# An antibody Fv against the ribosomal silencing factor RsfS

The starting design is an antibody Fv that sits against clostridial ribosomal silencing factor RsfS, using loops from both its heavy and light chains. All structures and binding effects described here are computed; none was measured in a laboratory.

Target: MTPEQTLEAIVRAADSKKARDITAIRVFEQTTLTDYFVVMTGTSTTHIRALSEEIELKLKREHEVVPHHIEGITSNWILMDYTSVVVHIFLEEARELYAIERLWSDAQKVDVEPYLVKKEEEAK

Starting design: VH: QVQLVQSGAEVKKPGASVKVSCKAFGYTFTVYIMHWVRQAPGQGLEWVGWIFPRLGDTRYAQKFQGRVTMTRDTSISTAYMELSRLRSDDTAVYYCARNTLIYFFELDSWGQGTMVTVSS VL: DIQMTQSPSSVSASVGDRVTIACQASQYIYDFLNWYQQRPGKAPQLLIYKASNLQSGVPSRFSGSGSGTDFTLTINSLQPEDFATYYCQQDNGYPFTFGGGTKLEIK

Structure prediction before any mutation:
């Protein structure tokens, strides 16, 4: 899968489990470590774990892609390393405290709206 | 392969300032956070703060806020820590240390340390 | 600030012994706990990150465990080069704080 296809799959899986404030950042021009960061918020430690599990399940089931590394499963901050995409799943307080997005404020944001489930569909 | 090389030892009088340098080799300087940690003689380790070299963002321990300034020169891959209004209890070895970009704030590479002695 | 308490402050052991070093946080830090080794006159080196993960190049005789507030570093089959001071460090919240250190001496 391309980095962009991996990013799309991650965002769709996260949105299906009600991740909040999903932000994707293209860092390819700034670093060789990865191509994209994806940052999102869950409402509880149980929710961020469920987000991580859904992303892992969907990517493995639908694309046969597994993460190189996952850290923080019992934490307020979970990291999933898909090599071309690094996923950060935070509780809101941790997201504000560590402010990882500000470190990359000069990088291009990716429009993730096309990957999100429409609100009218969720209400049904 | 990763190497952090710090400036030499400094002897200062109380009230002066000191500026320690840390030159990075073997990695892309601008995309890793650089920390400063100090160790008073015979004592443990104390975190001073960090700088992110690409944008120059900083975070300082509250204890040093107002006395420490961290800067960098990306053209020579060098980070700096300046500590002002020095006191005798600022006598310590000052280390620069890099954390990994992708993972949390573990310090995976350290400079050799710079001894700063504050005495009258 | 999150206080990190290490015990013991020093320990004497023989080559081949198993040594356990404890670290306790003053508040819940999940698994945001790192261990460093500092040999006399040298800079610290990362041993363990995220409570239990060995840094690249660290011998398998080192292991870390724990979560929440209570953490341990274990050295199995102590070697002469393990003669050093060991520090835990939390990175759960600012300021990042270190334990007071445990000095390991070879009898």
């Amino acid at each position: 899968m391309t980095p962009e296809q991996t990013l799309e799959a991650i965002v769709r899986a996260a949105d299906s489990k009600k991740a909040r404030d999903i932000t994707a950042i293209r860092v390819f021009e700034q670093t060789t470590l990865t191509d994209y960061f994806v940052v999102m918020t869950g409402t509880s430690t149980t929710h961020i774990r469920a987000l991580s599990e859904e992303i892992e399940l969907k990517l493995k089931r639908e694309h046969e892609v597994v993460p190189h590394h996952i850290e923080g499963i019992t934490s307020n901050w979970i990291l999933m390393d898909y090599t071309s995409v690094v996923v950060h799943i935070f509780l809101e307080e941790a997201r504000e405290l560590y402010a990882i997005e500000r470190l990359w404020s000069d990088a291009q944001k990716v429009d993730v709206e096309p990957y999100l489930v429409k609100k009218e569909e969720e209400a049904k | 392969q990763v190497q952090l090389v710090q400036s030499g030892a400094e002897v200062k009088k109380p009230g002066a300032s000191v500026k320690v340098s840390c030159k990075a080799f073997g990695y892309t300087f601008t995309v890793y956070i650089m920390h400063w940690v100090r160790q008073a003689p015979g004592q443990g380790l104390e975190w001073v703060g960090w700088i992110f070299p690409r944008l120059g963002d900083t975070r300082y321990a509250q204890k040093f806020q107002g006395r420490v300034t961290m800067t960098r020169d990306t053209s020579i891959s060098t980070a700096y820590m300046e500590l002002s209004r020095l006191r005798s209890d600022d006598t310590a070895v000052y280390y620069c240390a890099r954390n990994t970009l992708i993972y949390f704030f573990e310090l995976d590479s350290w400079g050799q340390g710079t001894m700063v002695t504050v005495s009258s | 600030d999150i206080q990190m308490t290490q015990s013991p402050s020093s320990v004497s052991a023989s080559v081949g012994d198993r040594v356990t070093i404890a670290c306790q946080a003053s508040q819940y830090i999940y698994d945001f706990l790192n261990w460093y080794q500092q040999r006399p006159g040298k800079a610290p080196q990362l041993l363990i990150y995220k409570a239990s993960n060995l840094q690249s190049g660290v011998p398998s005789r080192f292991s870390g465990s724990g979560s929440g507030t209570d953490f341990t570093l274990t050295i199995n089959s102590l070697q002469p080069e393990d003669f050093a001071t060991y520090y835990c460090q939390q990175d759960n919240g600012y300021p990042f704080t270190f334990g007071g250190g445990t000095k390991l001496e070879i009898k």

Residues are numbered sequentially along each chain. In CDR-H3, heavy I102 rests against target L33, L79 and V86, and heavy F105 against target W77 and Y98. CDR-H2 covers target L103 and W104, with heavy R54 forming a salt bridge to target D106, while CDR-H1 meets target T31 and L33. On the light chain, CDR-L1 lies along target S75 to W77, and CDR-L3 reaches target L97 and Y98.

## CDR-H3 and its flanking loops

The first variant, heavy L101V, leaves predicted affinity about the same. Leucine and the shorter valine both lean on target W104, so the extra carbon appears to add little. The starting design remains the baseline.

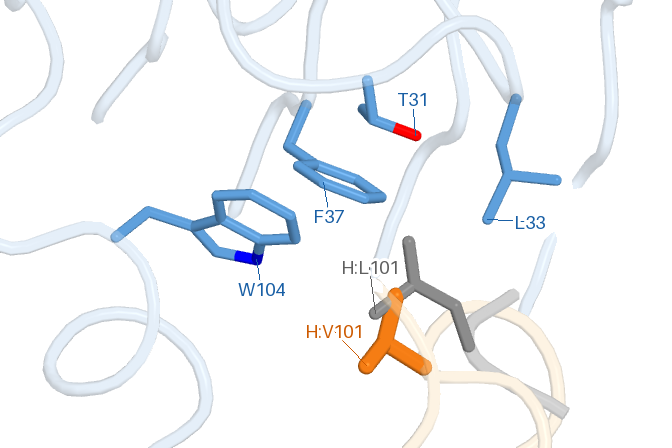
Heavy L101V beside target L33, F37 and W104, with the old side chain in gray, the new one in orange and target residues in blue. The close-ups each come from a single predicted structure, whose polar contacts are dashed; the description keeps to bonds found in a majority of the models.

With heavy F105Y and light D31S, predicted affinity decreases, and neither is kept. Heavy F105 lies against target W77 and Y98, whereas light D31 only grazes target G72, T74 and S75. The variant cannot be placed reliably. An added hydroxyl may be unwelcome among the aromatic rings, but the two substitutions are not separated.

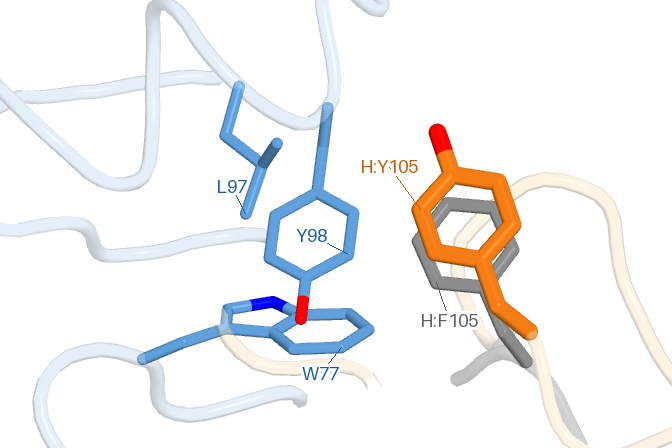
Heavy F105Y with target W77, L97 and Y98.

Combining heavy V31D with light Y94L increases predicted affinity. In CDR-H1, valine touched target T31 and W104; aspartate hydrogen-bonds to T31 and contacts L33. In CDR-L3, leucine meets target L97 as tyrosine did. A carboxylate is a natural partner for a threonine hydroxyl, although this variant alone cannot assign the credit. Both substitutions enter the baseline.

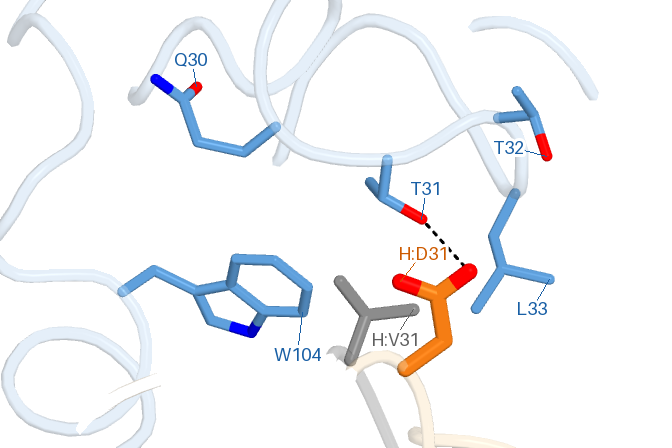
Heavy V31D near target T31, T32, L33 and W104.

## CDR-H2 and the light-chain rim

Predicted affinity decreases with heavy L55R. Leucine rests against target D106, and arginine keeps that contact while adding a salt bridge to it and a hydrogen bond to target S105. However, heavy R54 loses its hydrogen bond to the target Q30 backbone, and heavy D57 its salt bridge to target R102. These losses may outweigh the new bonds, and leucine stays.

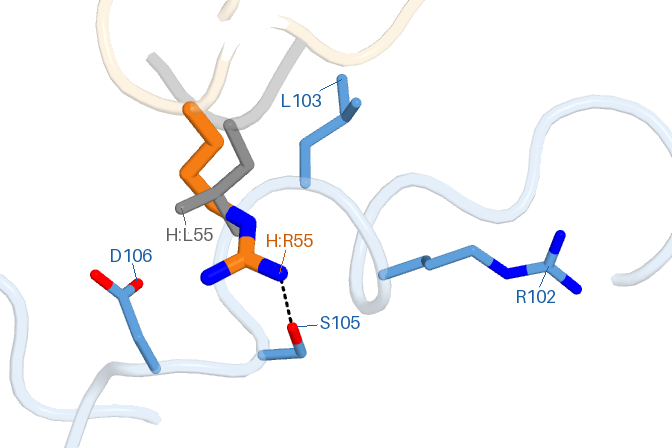
Heavy L55R among target R102, L103, S105 and D106.

Light D31N together with light Y49H makes no appreciable difference to predicted affinity. The CDR-L1 aspartate only brushed target T74 and S75, as the framework tyrosine did target E71, and neither replacement holds a steady contact. Little seems to be at stake here, and the baseline stands.

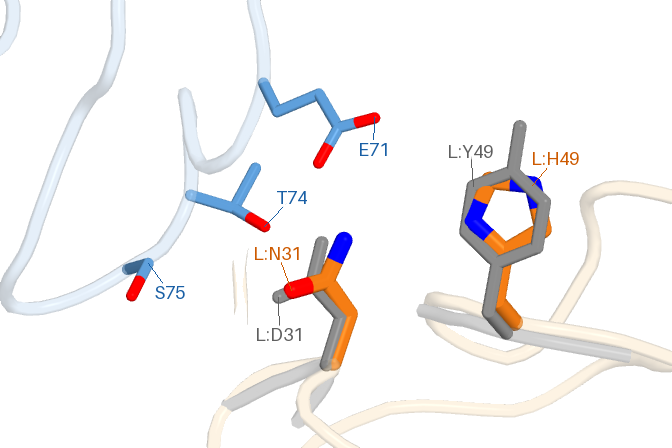
Light D31N and Y49H with target E71, T74 and S75.

For heavy L55Y, predicted affinity decreases sharply. The leucine sat against target D106, but no dependable arrangement of the complex emerges with tyrosine. Read alongside the arginine variant, this suggests that the site accommodates a compact aliphatic side chain better than a larger, more polar one. Leucine is retained.

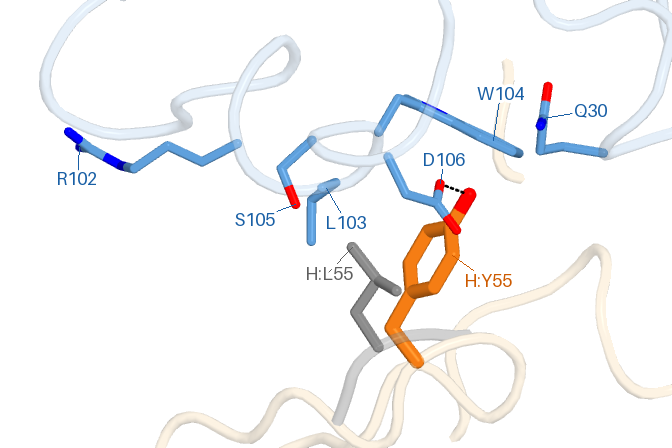
Heavy L55Y beside target Q30 and R102 to D106.

## CDR-H3 and the light-chain loops

Heavy F105T paired with light G93I brings a large decrease in predicted affinity and is set aside. The variant's position on the target is too uncertain to describe. Threonine removes the ring that met target W77 and Y98, while isoleucine adds bulk where the CDR-L3 glycine skimmed target L97 and Y98. Lost packing, crowding or both could be responsible.

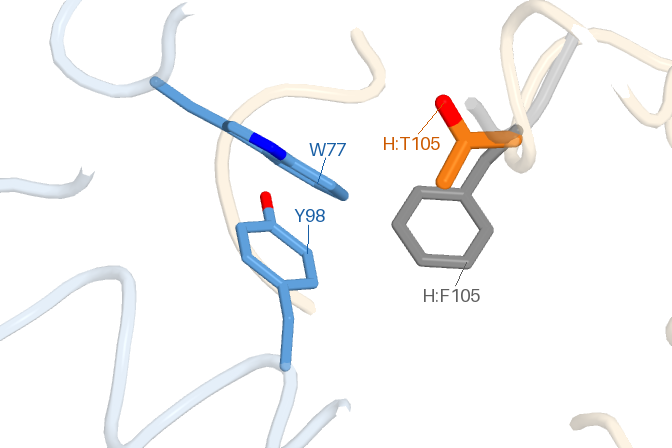
Heavy F105T with target W77 and Y98, the variant laid onto the earlier design's pose.

When heavy L101V is combined with light L94Y, predicted affinity increases. Valine contacts target W104, where leucine no longer had a steady partner, and the restored light tyrosine still meets target L97. Heavy D31 also gains hydrogen bonds to target T32, and heavy W50 regains target L103. Both substitutions are carried forward. The new baseline differs from the neutral first variant only by heavy V31D, which points to that aspartate as a source of the net gain.

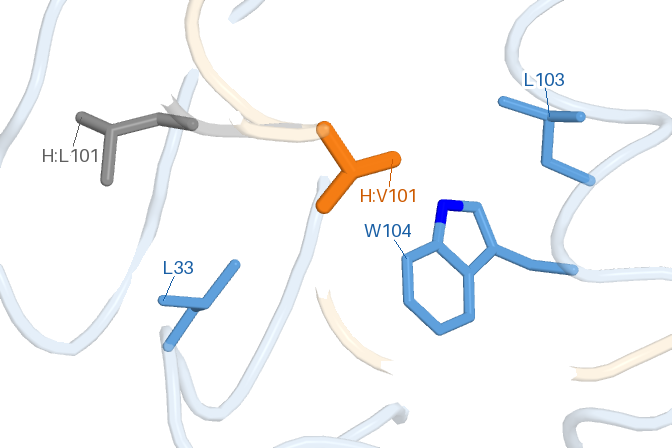
Heavy L101V with target L33, L103 and W104, the old binder laid onto the new pose.

On its own, light D31N leaves predicted affinity essentially level and is not adopted. Aspartate and asparagine both make only glancing contact with target G72, T74 and S75, so the negative charge seems unimportant in this baseline.

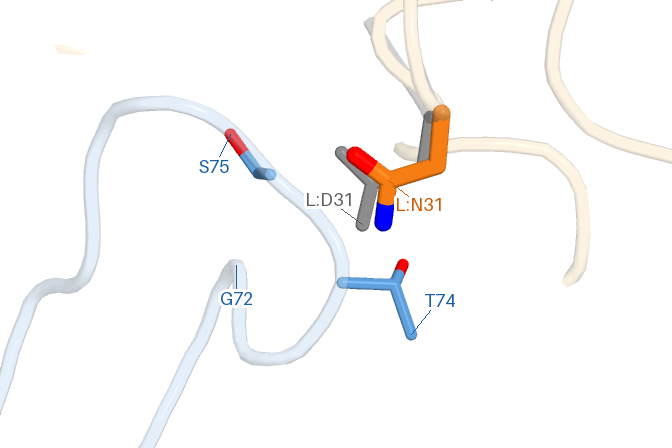
Light D31N next to target G72, T74 and S75.

## CDR-H1 and CDR-H2

Heavy D31A with heavy F52I decreases predicted affinity steeply, and both are discarded. Alanine cannot make the aspartate's side-chain hydrogen bonds to target T31 and T32, and scarcely reaches the target. Isoleucine keeps the phenylalanine's contact with target L103 but loses W104. A polar anchor and an aromatic contact disappear together, so their shares of the loss are unknown.

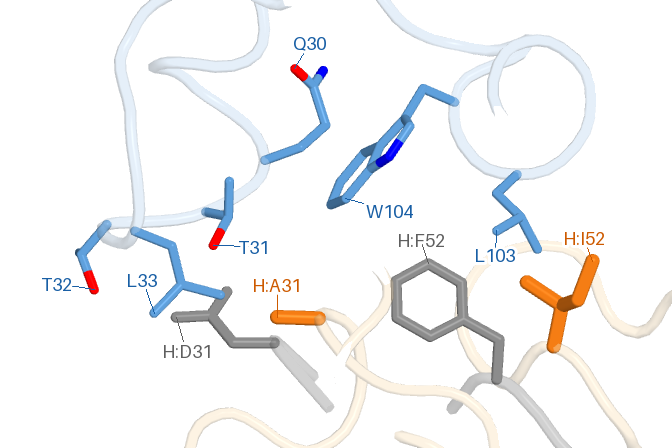
Heavy D31A and F52I with target T31, T32, L33, L103 and W104.

In the variant carrying heavy Y32H and heavy L55H, predicted affinity decreases greatly. The tyrosine had only marginal contact with target L33, while the leucine lay against target D106; the histidines cannot be located with confidence. The result fits the earlier sensitivity of heavy position 55, though Y32H may contribute. The baseline is unchanged.

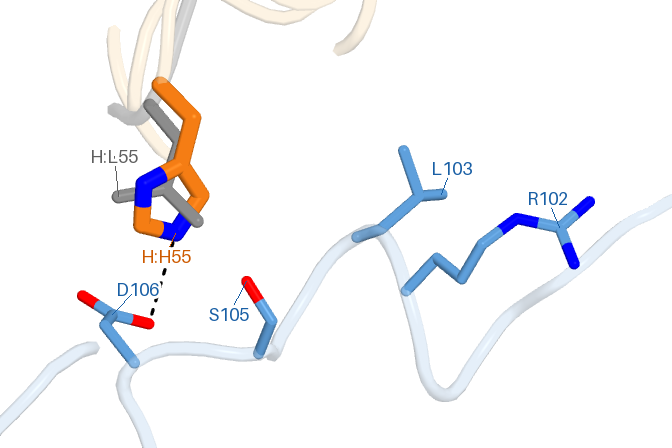
Heavy L55H near target R102, L103, S105 and D106.

## The tip of CDR-H3 and the outer loops

Heavy I102V plus light Y30L decreases predicted affinity, so neither is retained. Valine touches the same target residues as isoleucine, L33, F37 and V86. Leucine keeps the tyrosine's contacts with target S75 and N76 and adds T74. Apart from a lost hydrogen bond between heavy D31 and the target T32 backbone, the contacts offer little explanation. The smaller side chains may simply fit less snugly.

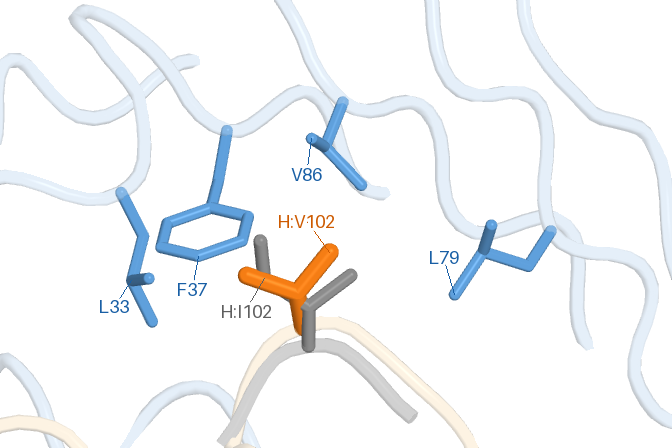
Heavy I102V against target L33, F37, L79 and V86.

With heavy F104G, predicted affinity increases. Phenylalanine pressed against target I100, whereas glycine just skirts target W77. The adjacent heavy Y103 trades contact with target H69 for E71, and heavy D57 recovers its salt bridge to target R102. Removing the ring, or freeing the backbone, may let the surrounding residues settle more favorably. Glycine joins the baseline.

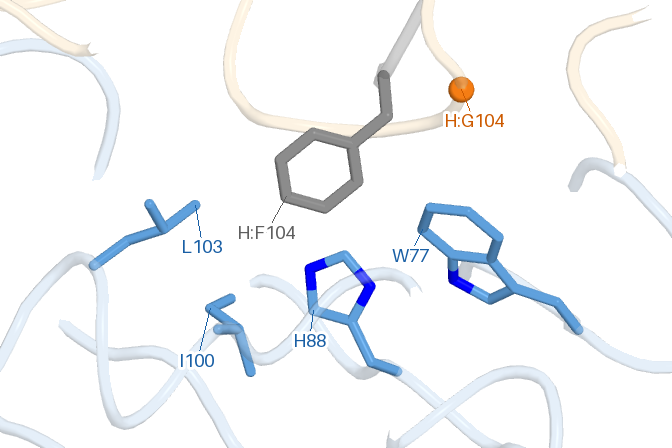
Heavy F104G with target W77, H88, I100 and L103.

Heavy D31L and heavy L55Y together produce a large decrease in predicted affinity and are dropped. No reliable model of the complex results. Leucine cannot reproduce the aspartate's hydrogen bond to target T31, but tyrosine beside target D106 was already very costly alone and could account for the result by itself.

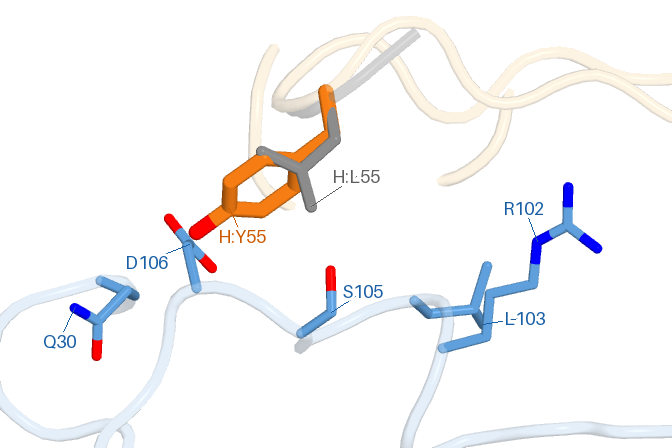
Heavy L55Y with target Q30, R102, L103, S105 and D106, the variant laid onto the earlier design's pose.

Light F32N increases predicted affinity and is kept. The CDR-L1 phenylalanine lay against target W77; asparagine instead hydrogen-bonds to target N76. Nearby, light D31 gains a hydrogen bond to target S75, and light Y30 reaches target L91. A small amide seems to suit this polar target loop better than a ring does, perhaps by letting its neighbors approach.

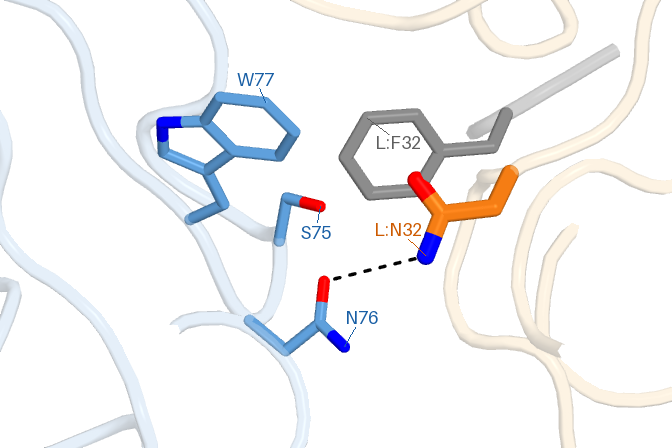
Light F32N beside target S75, N76 and W77.

## The interface as a whole

The best design of the series carries heavy V31D, L101V and F104G, together with light F32N. Its predicted affinity is far higher than that of the starting design, and its interface is modelled with confidence.

Final design: VH: QVQLVQSGAEVKKPGASVKVSCKAFGYTFTDYIMHWVRQAPGQGLEWVGWIFPRLGDTRYAQKFQGRVTMTRDTSISTAYMELSRLRSDDTAVYYCARNTVIYGFELDSWGQGTMVTVSS VL: DIQMTQSPSSVSASVGDRVTIACQASQYIYDNLNWYQQRPGKAPQLLIYKASNLQSGVPSRFSGSGSGTDFTLTINSLQPEDFATYYCQQDNGYPFTFGGGTKLEIK

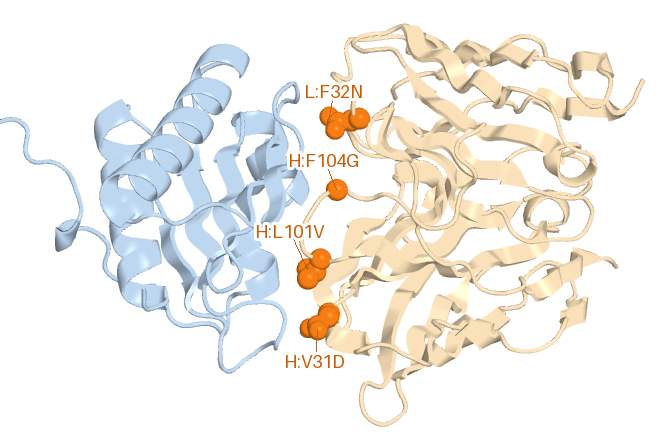
The final complex, with the target in pale blue, the binder in pale orange and side chains that differ from the start as orange spheres.

The predictions favor a hydrophobic center bordered by well-matched polar groups. At the center, they prefer isoleucine at heavy 102 against target L33, F37 and L79, phenylalanine at heavy 105 against target W77, L97 and Y98, and an aromatic ring at heavy 52 over target L103 and W104. Each of these preferences rests on paired substitutions and is therefore tentative. A small aliphatic residue suffices at heavy 101, and heavy 104 does better as glycine than as phenylalanine.

Around the edge, the predictions favor short hydrogen-bonding side chains: aspartate at heavy 31 for target T31, and asparagine at light 32 for target N76. Heavy R54 and D57 supply salt bridges to target D106 and R102, although neither is varied here. The clearest thing to avoid is a larger or more polar replacement for heavy L55, where even a new salt bridge comes with lower predicted affinity.